# Fitting an antibody to the Veg protein

A tyrosine stood out on a loop of our target, the Veg protein from Bacillota, offering a binder both an aromatic face and a hydroxyl. On the strands beside it lay a glutamate, an arginine and several hydrophobic side chains.

The target sequence: MEKNRTLASIKRDLEGHVGEKVTLRANGGRKKILVNNGVLEGVYPSIFVVRLESDTQRTVTYSYSDVLTKTVQLYFAG

The starting antibody Fv: VH: EVKLEESGGGLVQPGGSMKLSCVASGITFSKSWMSWVRQSPEKGLEWVAEIKSKATDYATHYAASVKGRFTISRDDSKSSVYLQMNNLRPEDTGIYYCTTPRPGGGELAYWGQGTSLTVSS VL: DIVLTQSPASLAVSLGQRATISCRASESFGPRSSQLMNWFQQRPGQPPKLLIYALSRLESGVPARFSGSGSGTDFSLNIHPMEEDDTAMYFCQQILQLPYTFGGGTKLEIK

Backbone model:
């Protein structure tokens, strides 16, 4: 129950930021940190999509559990 | 209730120009991303262009078939999006729809009724 | 560009039977990206209407006899049971990458 509420709260929080610029900090494994700037383009039932600033034809897709486990962290300029 | 109303279509000769307009109501227009999609019997549905909001510096994207000839723009004070079409070709003939996604998603939930463009000599 | 190939181009189905429309993508969707497939219905003289979004979620007001599924390159729309009101054109659409593209459409009618 608490894990579902936590995933739901992450999704709800992200829904409020659709259309905003975001910085992604992702663990690439083996102590590799990847930092990307982009726009939170859409929030869907199981995933969200960020359009990359460095290549606006490209998007990256993450699950809400990726946020929960801090596999990816999102920073909004607010 | 969301409403999108296109206008400005008509008959034009090859090489000519036309400007389409779309007026929106029932959405927070200044935060909405706006798109044009066209439809013809030969090519079906074809995404044409999009324009983002102020939060992303009004960034624009175009289908390759129209890039350099078409310009999408918006006027948030009039809740309007525009498509300036130059150097028109017969293959640009079709019905042009104004569209916008549902808030929070990328799916095109809202469509206008369309405005017809015919490019013919 | 991602090309979506719909089959069949035209389909006639008896009332009460199952209609299945296929959409094949020229590039594979990743396991998490299958939700970036939508379906539209278009009746004569009307604009396209969002039918299914996020792969399998029904748009508000769409009856439960519609369903969407798929992964990788293979996606499908099912209608069961077929009703008279379902006579229309159907289009798949990907929003995985720009340019967003549509399938060529499938005309569905009563046999």
């Amino acid at each position: 129950m608490e894990k579902n509420r936590t995933l739901a709260s992450i999704k709800r929080d992200l829904e409020g930021h659709v259309g905003e610029k975001v910085t992604l900090r992702a663990n690439g494994g083996r102590k590799k940190i990847l930092v990307n700037n982009g726009v939170l383009e859409g929030v869907y039932p199981s995933i969200f999509v960020v359009r990359l600033e460095s290549d606006t034809q490209r998007t990256v897709t993450y699950s809400y559990s990726d946020v929960l486990t801090k596999t990816v962290q999102l920073y909004f300029a607010g | 209730e969301v409403k999108l109303e296109e206008s400005g279509g008509g008959l034009v000769q090859p090489g000519g120009s036309m400007k389409l307009s779309c007026v929106a109501s029932g959405i927070t227009f200044s935060k909405s991303w706006m798109s044009w999609v066209r439809q013809s019997p030969e090519k079906g549905l074809e995404w044409v262009a999009e324009i983002k909001s102020k939060a992303t510096d009004y960034a624009t994207h175009y289908a390759a078939s129209v890039k350099g000839r078409f310009t999408i723009s918006r006027d948030d004070s009039k809740s309007s999006v525009y498509l300036q079409m130059n150097n028109l070709r017969p293959e640009d003939t079709g019905i042009y729809y104004c569209t916008t996604p549902r808030p929070g998603g990328g799916e095109l939930a809202y469509w206008g009724q369309g405005t017809s463009l015919t490019v013919s000599s | 560009d991602i090309v979506l190939t719909q089959s069949p181009a035209s389909l006639a189905v008896s009332l009460g039977q199952r209609a299945t429309i296929s959409c094949r993508a020229s590039e594979s969707f990743g396991p998490r990206s299958s939700q970036l497939m939508n379906w539209f219905q278009q009746r004569p003289g009307q604009p396209p209407k969002l039918l299914i979004y996020a792969l399998s979620r029904l748009e508000s007001g769409v009856p439960a006899r519609f369903s969407g599924s798929g992964s990788g390159t293979d996606f499908s729309l099912n209608i069961h049971p077929m009703e008279e009101d379902d006579t229309a054109m159907y289009f798949c659409q990907q929003i995985l990458q720009l340019p967003y593209t549509f399938g060529g459409g499938t005309k569905l009618e009563i046999k």

Heavy and light residues belong to the antibody, numbered sequentially along each chain. Every structure and binding change here was computed by a model, and none was measured.

## 1. Light Tyr100 to Trp

We began in CDR-L3, where light Tyr100 hydrogen-bonded to the target's Glu41 and Arg51. Swapping in tryptophan was predicted to be neutral, so the starting design remained the running best. The new ring only grazed Arg51, which suggests those hydrogen bonds were dispensable here.

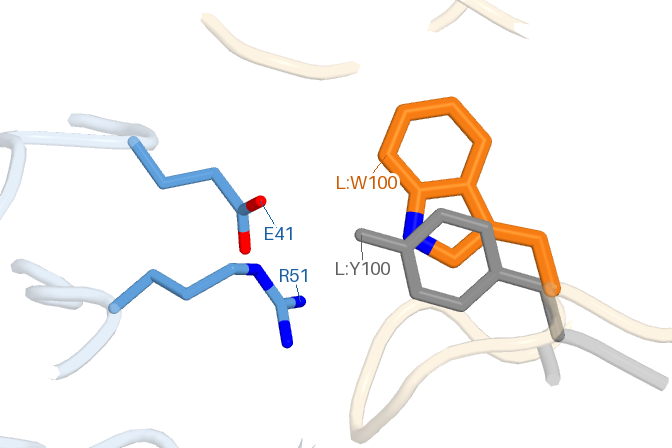
Light Tyr100 to Trp near the target's Glu41 and Arg51, with the old side chain gray, the new one orange and target residues blue. Here and below, any dashes link polar atoms that lie close in one sampled model; a bond that most other predictions lack is treated as absent in the text.

## 2. Heavy Thr56 to Glu, light Leu36 to Tyr, light Arg57 to Leu

Heavy Thr56 rested on the target's Val39, light Leu36 on Tyr44, Ile47 and Val49, and light Arg57 on Pro45. With all three swapped, the candidate was predicted to bind far worse. The model could not place it reliably. Bringing charge or bulk against hydrophobic surface may have hurt, but no single swap can be blamed.

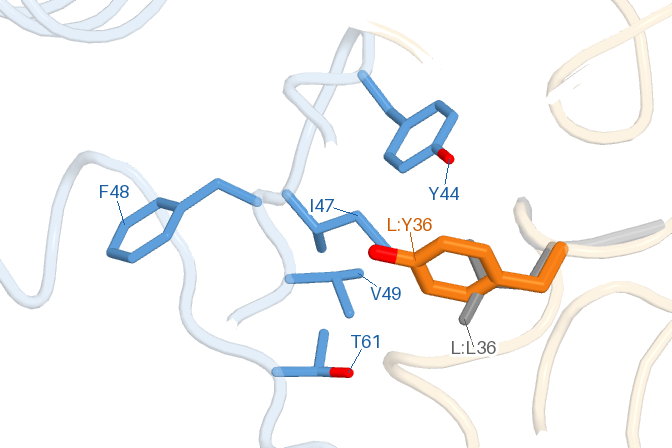
Light Leu36 to Tyr, overlaid on the earlier pose, beside the target's Tyr44, Ile47 and Val49.

## 3. Heavy Gly105 to Lys

In CDR-H3, heavy Gly105 skimmed the target from Glu41 to Tyr44. Lysine left the prediction essentially level. It formed a salt bridge with the target's Glu15 but approached the like-charged Lys11, and heavy Gly106 lost its backbone hydrogen bond to Tyr44. Gain and cost may have cancelled.

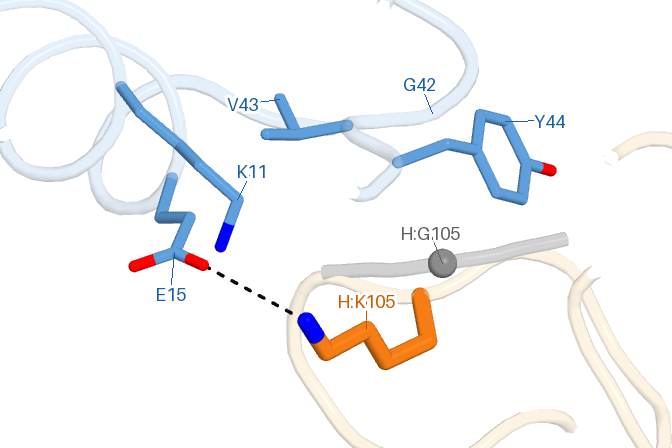
Heavy Gly105 to Lys with the target's Lys11, Glu15 and Tyr44.

## 4. Heavy Glu107 to Asp

Heavy Glu107, in the same loop, had only faint contact with the target's Tyr44. Shortening it to aspartate was computed to make no real difference. Both the charge and the faint contact survived, so there was probably little to lose.

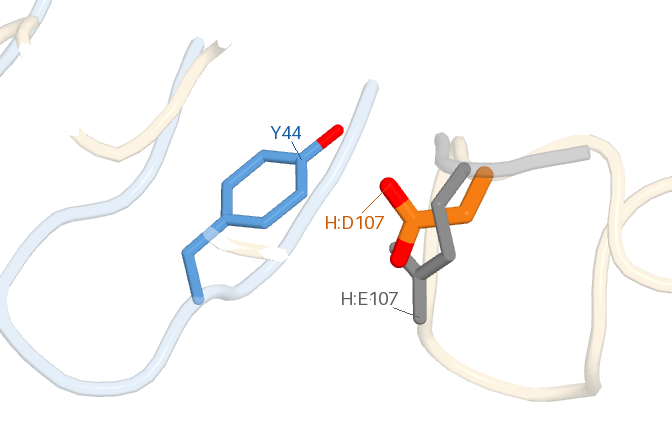
Heavy Glu107 to Asp beside the target's Tyr44.

## 5. Light Leu96 to Val, Leu98 to Ile, Pro99 to Tyr

Back in CDR-L3, the backbone of light Leu96 hydrogen-bonded to the target's Thr59, light Leu98 leaned on Arg51, and light Pro99 brushed Gln57. This candidate came out far behind in the prediction, with no trustworthy pose. Adding two beta-branched residues while removing a proline could have reshaped the loop.

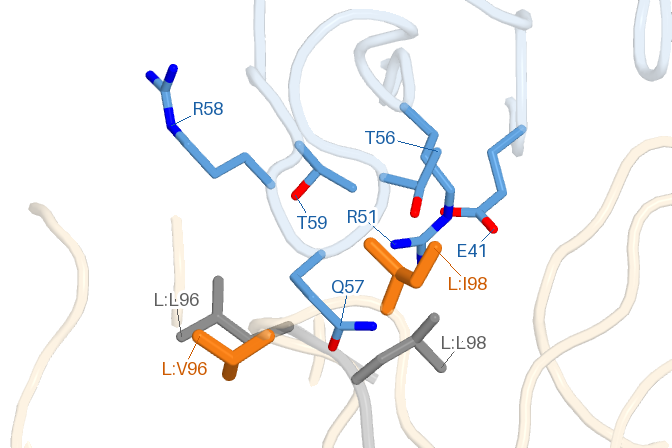
Light Leu98 to Ile and Leu96 to Val, overlaid on the earlier pose, near the target's Arg51 and Thr59.

## 6. Heavy Asp57 to Trp, light Gln35 to His, light Gln97 to His

Heavy Asp57 formed a salt bridge with the target's Lys21. Light Gln35 lay against Pro45, Ser46 and Ile47, hydrogen-bonding to the serine, while light Gln97 grazed Gln57. By the model, the candidate was less likely to bind, and its placement was uncertain. Tryptophan cannot keep a salt bridge, which is one possible explanation.

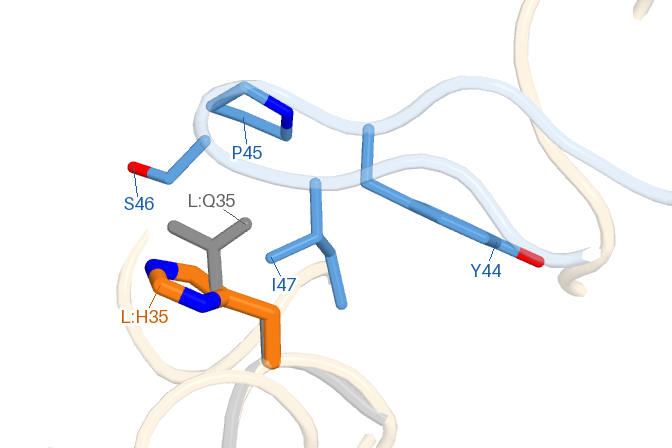
Light Gln35 to His, overlaid on the earlier pose, beside the target's Pro45, Ser46 and Ile47.

## 7. Light Arg32 to Lys

Light Arg32, in CDR-L1, paired with Asp66 on a helix of the target. The swap to lysine was predicted to be neutral. The salt bridge persisted, and light Leu98 picked up contact with the target's Gln57. Either positive side chain apparently served.

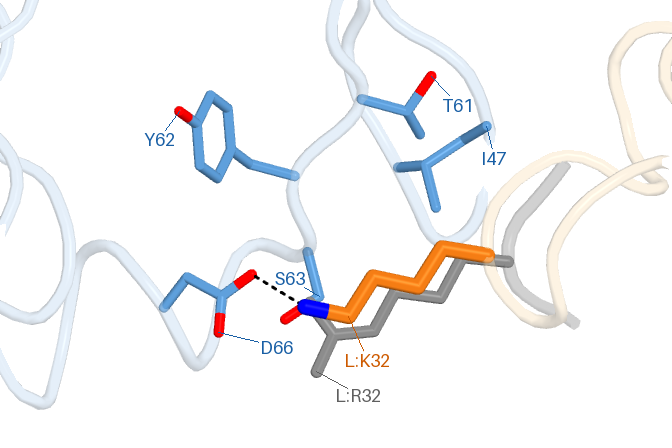
Light Arg32 to Lys near the target's Tyr62 and Asp66.

## 8. Light Leu96 to Lys

This candidate changed light Leu96, the backbone partner of the target's Thr59, on its own. It was predicted to bind about as well as the running best. The hydrogen bond remained, and light Arg32 gained packing against the target's Ile47. A backbone bond can tolerate a new side chain, presumably as long as the loop holds its shape.

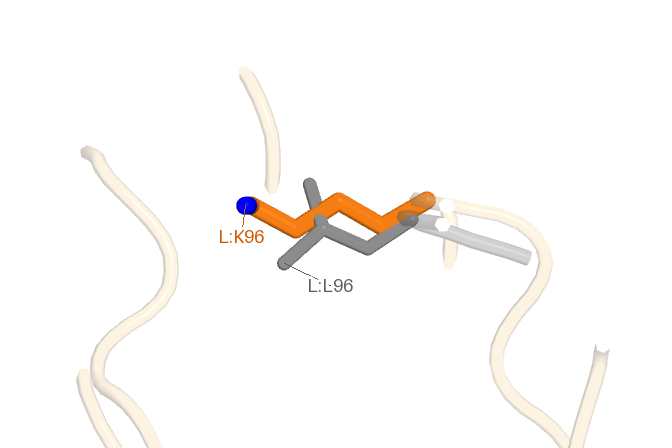
Light Leu96 to Lys, with no target residue near enough to draw.

## 9. Light Gln35 to Asn, Leu98 to Trp, Tyr100 to Trp

Light Gln35 met the target from Pro45 to Ile47, light Leu98 lay against Arg51, and light Tyr100 bonded to Glu41 and Arg51. Together the swaps were predicted to be deleterious, and no dependable pose emerged. Since Trp100 alone had been neutral, suspicion falls on the other two or on the combination, perhaps two tryptophans crowding one loop.

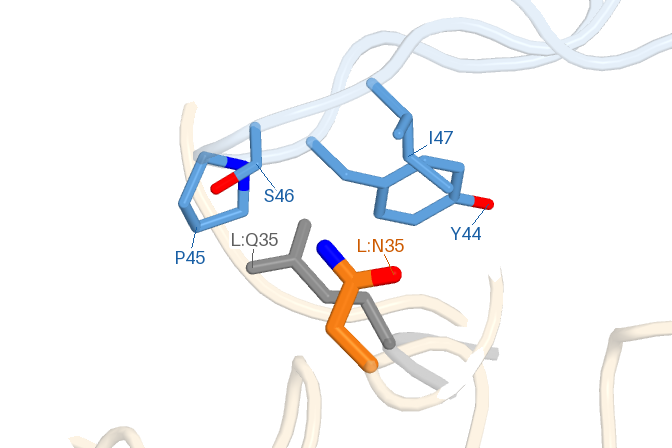
Light Gln35 to Asn, overlaid on the earlier pose, near the target's Tyr44 through Ile47.

## 10. Heavy Pro101 to Lys

Heavy Pro101, in CDR-H3, had no consistent contact with the target. Lysine was predicted to be beneficial, and this candidate became the running best. Yet the lysine only just reached the target's Glu41, and heavy Lys52 lost its salt bridge to that residue. Another positive charge near the glutamate may have helped, but the contacts alone don't explain the gain.

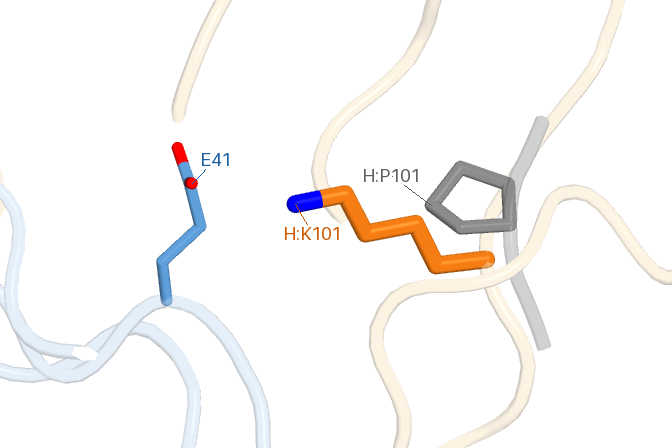
Heavy Pro101 to Lys with the target's Glu41.

## 11. Light Leu98 to Val

With heavy Lys101 carried forward, light Leu98, which rested on the target's Arg51, was trimmed to valine. The prediction hardly moved, and the running best stood. Valine only brushed Arg51 and Gln57, so the leucine's packing seems to have contributed little.

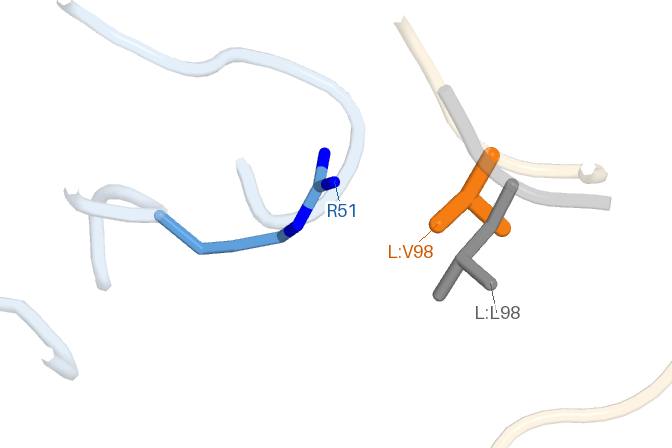
Light Leu98 to Val beside the target's Arg51.

## 12. Heavy Ser53 to Pro

Heavy Ser53, in CDR-H2, lightly touched the target's Gly19. Proline there was computed to be unfavorable. The light touch remained, and heavy Thr56 even gained packing on the target's Glu20 and Lys21. The contacts don't account for the loss, though proline may have strained the loop.

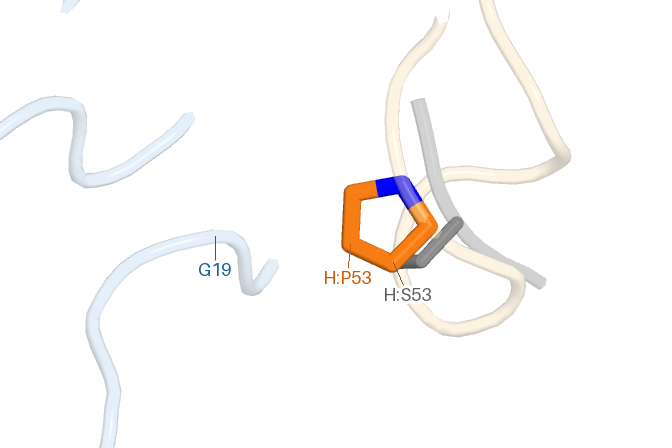
Heavy Ser53 to Pro near the target's Gly19.

## 13. Heavy Gly106 to Trp

In the running best, heavy Gly106 skimmed the target's Glu41, Gly42 and Tyr44. The tryptophan candidate was predicted to bind worse. Its ring did pack against Tyr44, but so large a side chain may have fitted poorly between CDR-H3 and the target.

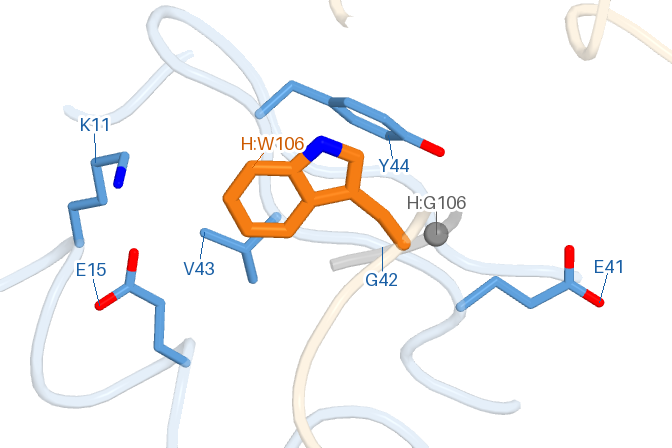
Heavy Gly106 to Trp with the target's Glu41, Gly42 and Tyr44.

## 14. Light Arg57 to Ser

Light Arg57, in CDR-L2, lay against the target's Pro45. Serine came out ahead in the prediction and joined heavy Lys101 in the running best. It kept only a trace of that contact, so packing doesn't explain the result. Perhaps a long, charged side chain cost more there than it contributed.

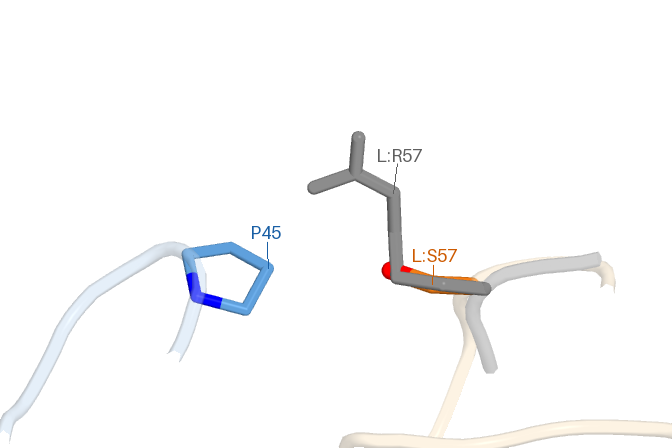
Light Arg57 to Ser beside the target's Pro45.

## 15. Heavy Lys52 to Arg, heavy Gly106 to Pro, light Gln35 to Arg

Heavy Lys52 sat near the target's like-charged Arg51, heavy Gly106 skimmed Glu41, Gly42 and Tyr44, and light Gln35 still held Pro45 through Ile47. This candidate was predicted to bind far better and became the running best.

The pose shifted. Heavy Arg52, still near the target's Arg51, hydrogen-bonded to Gln57, and heavy Pro106 packed against Glu41 and Tyr44. Light Arg35 gave up the bonds to Ser46 and kept contact with Ile47. Heavy Lys101 traded a hydrogen bond to Glu41's backbone for a salt bridge with its side chain, and heavy His61 met Gln57. Meanwhile, heavy Trp33 left Gly19 and light Leu36 left Tyr44. A compact proline may fit where tryptophan did not, but the credit belongs to the three swaps together.

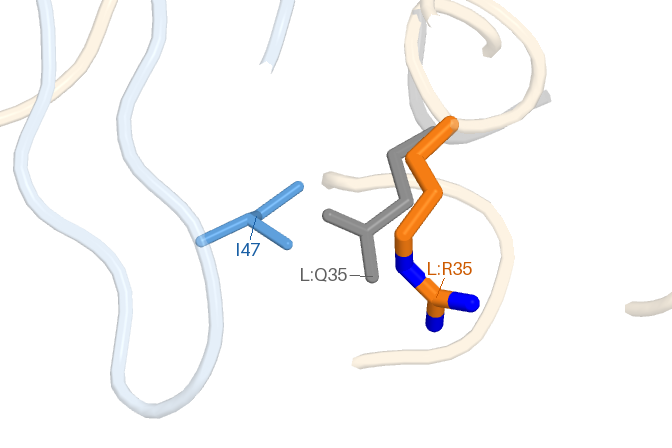
Light Gln35 to Arg near the target's Ile47, with the old binder overlaid on the new pose.

## What this target wants

That last candidate was the overall best, carrying heavy Arg52, Lys101 and Pro106 with light Arg35 and Ser57. It was predicted to bind far better than the start, and the model was confident in its interface.

The final sequences: VH: EVKLEESGGGLVQPGGSMKLSCVASGITFSKSWMSWVRQSPEKGLEWVAEIRSKATDYATHYAASVKGRFTISRDDSKSSVYLQMNNLRPEDTGIYYCTTKRPGGPELAYWGQGTSLTVSS VL: DIVLTQSPASLAVSLGQRATISCRASESFGPRSSRLMNWFQQRPGQPPKLLIYALSSLESGVPARFSGSGSGTDFSLNIHPMEEDDTAMYFCQQILQLPYTFGGGTKLEIK

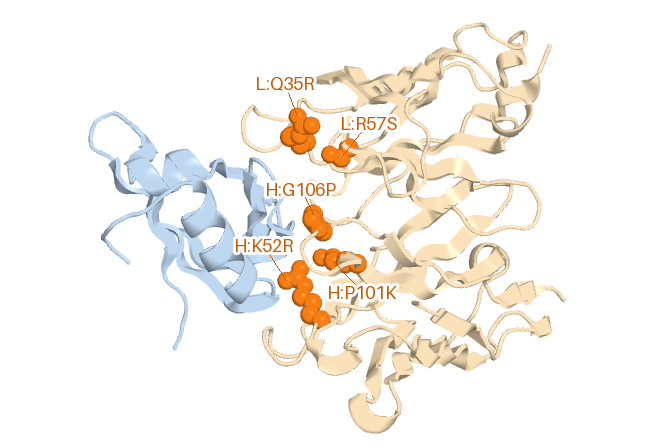
The final complex, with the target pale blue, the binder pale orange and side chains that differ from the start as orange spheres.

The predictions favor a positive side chain at heavy 101, facing the target's Glu41, and a small one at light 57. They favor heavy Arg52, heavy Pro106 and light Arg35 as a set.

In the final model, the target's Tyr44 was surrounded by heavy Pro106 and Glu107 and light Tyr53 and Ala54, while heavy Trp33 covered Val39, Glu41 and Arg51 with its aromatic ring. Complementary charges ringed the site: heavy Asp57 with the target's Lys21, light Glu27 with Arg58, and light Arg32 with Asp66. Backbone bonds tied heavy Gly104 to Val43 and light 96 and 98 to Thr59 and Thr56. Those two light positions each tolerated a different side chain in earlier candidates.

The predictions argue against tryptophan at heavy 106, proline at heavy 53, and changing several CDR-L3 residues at once. They also caution against simply adding contacts, since both of those single swaps gained packing and still fell behind.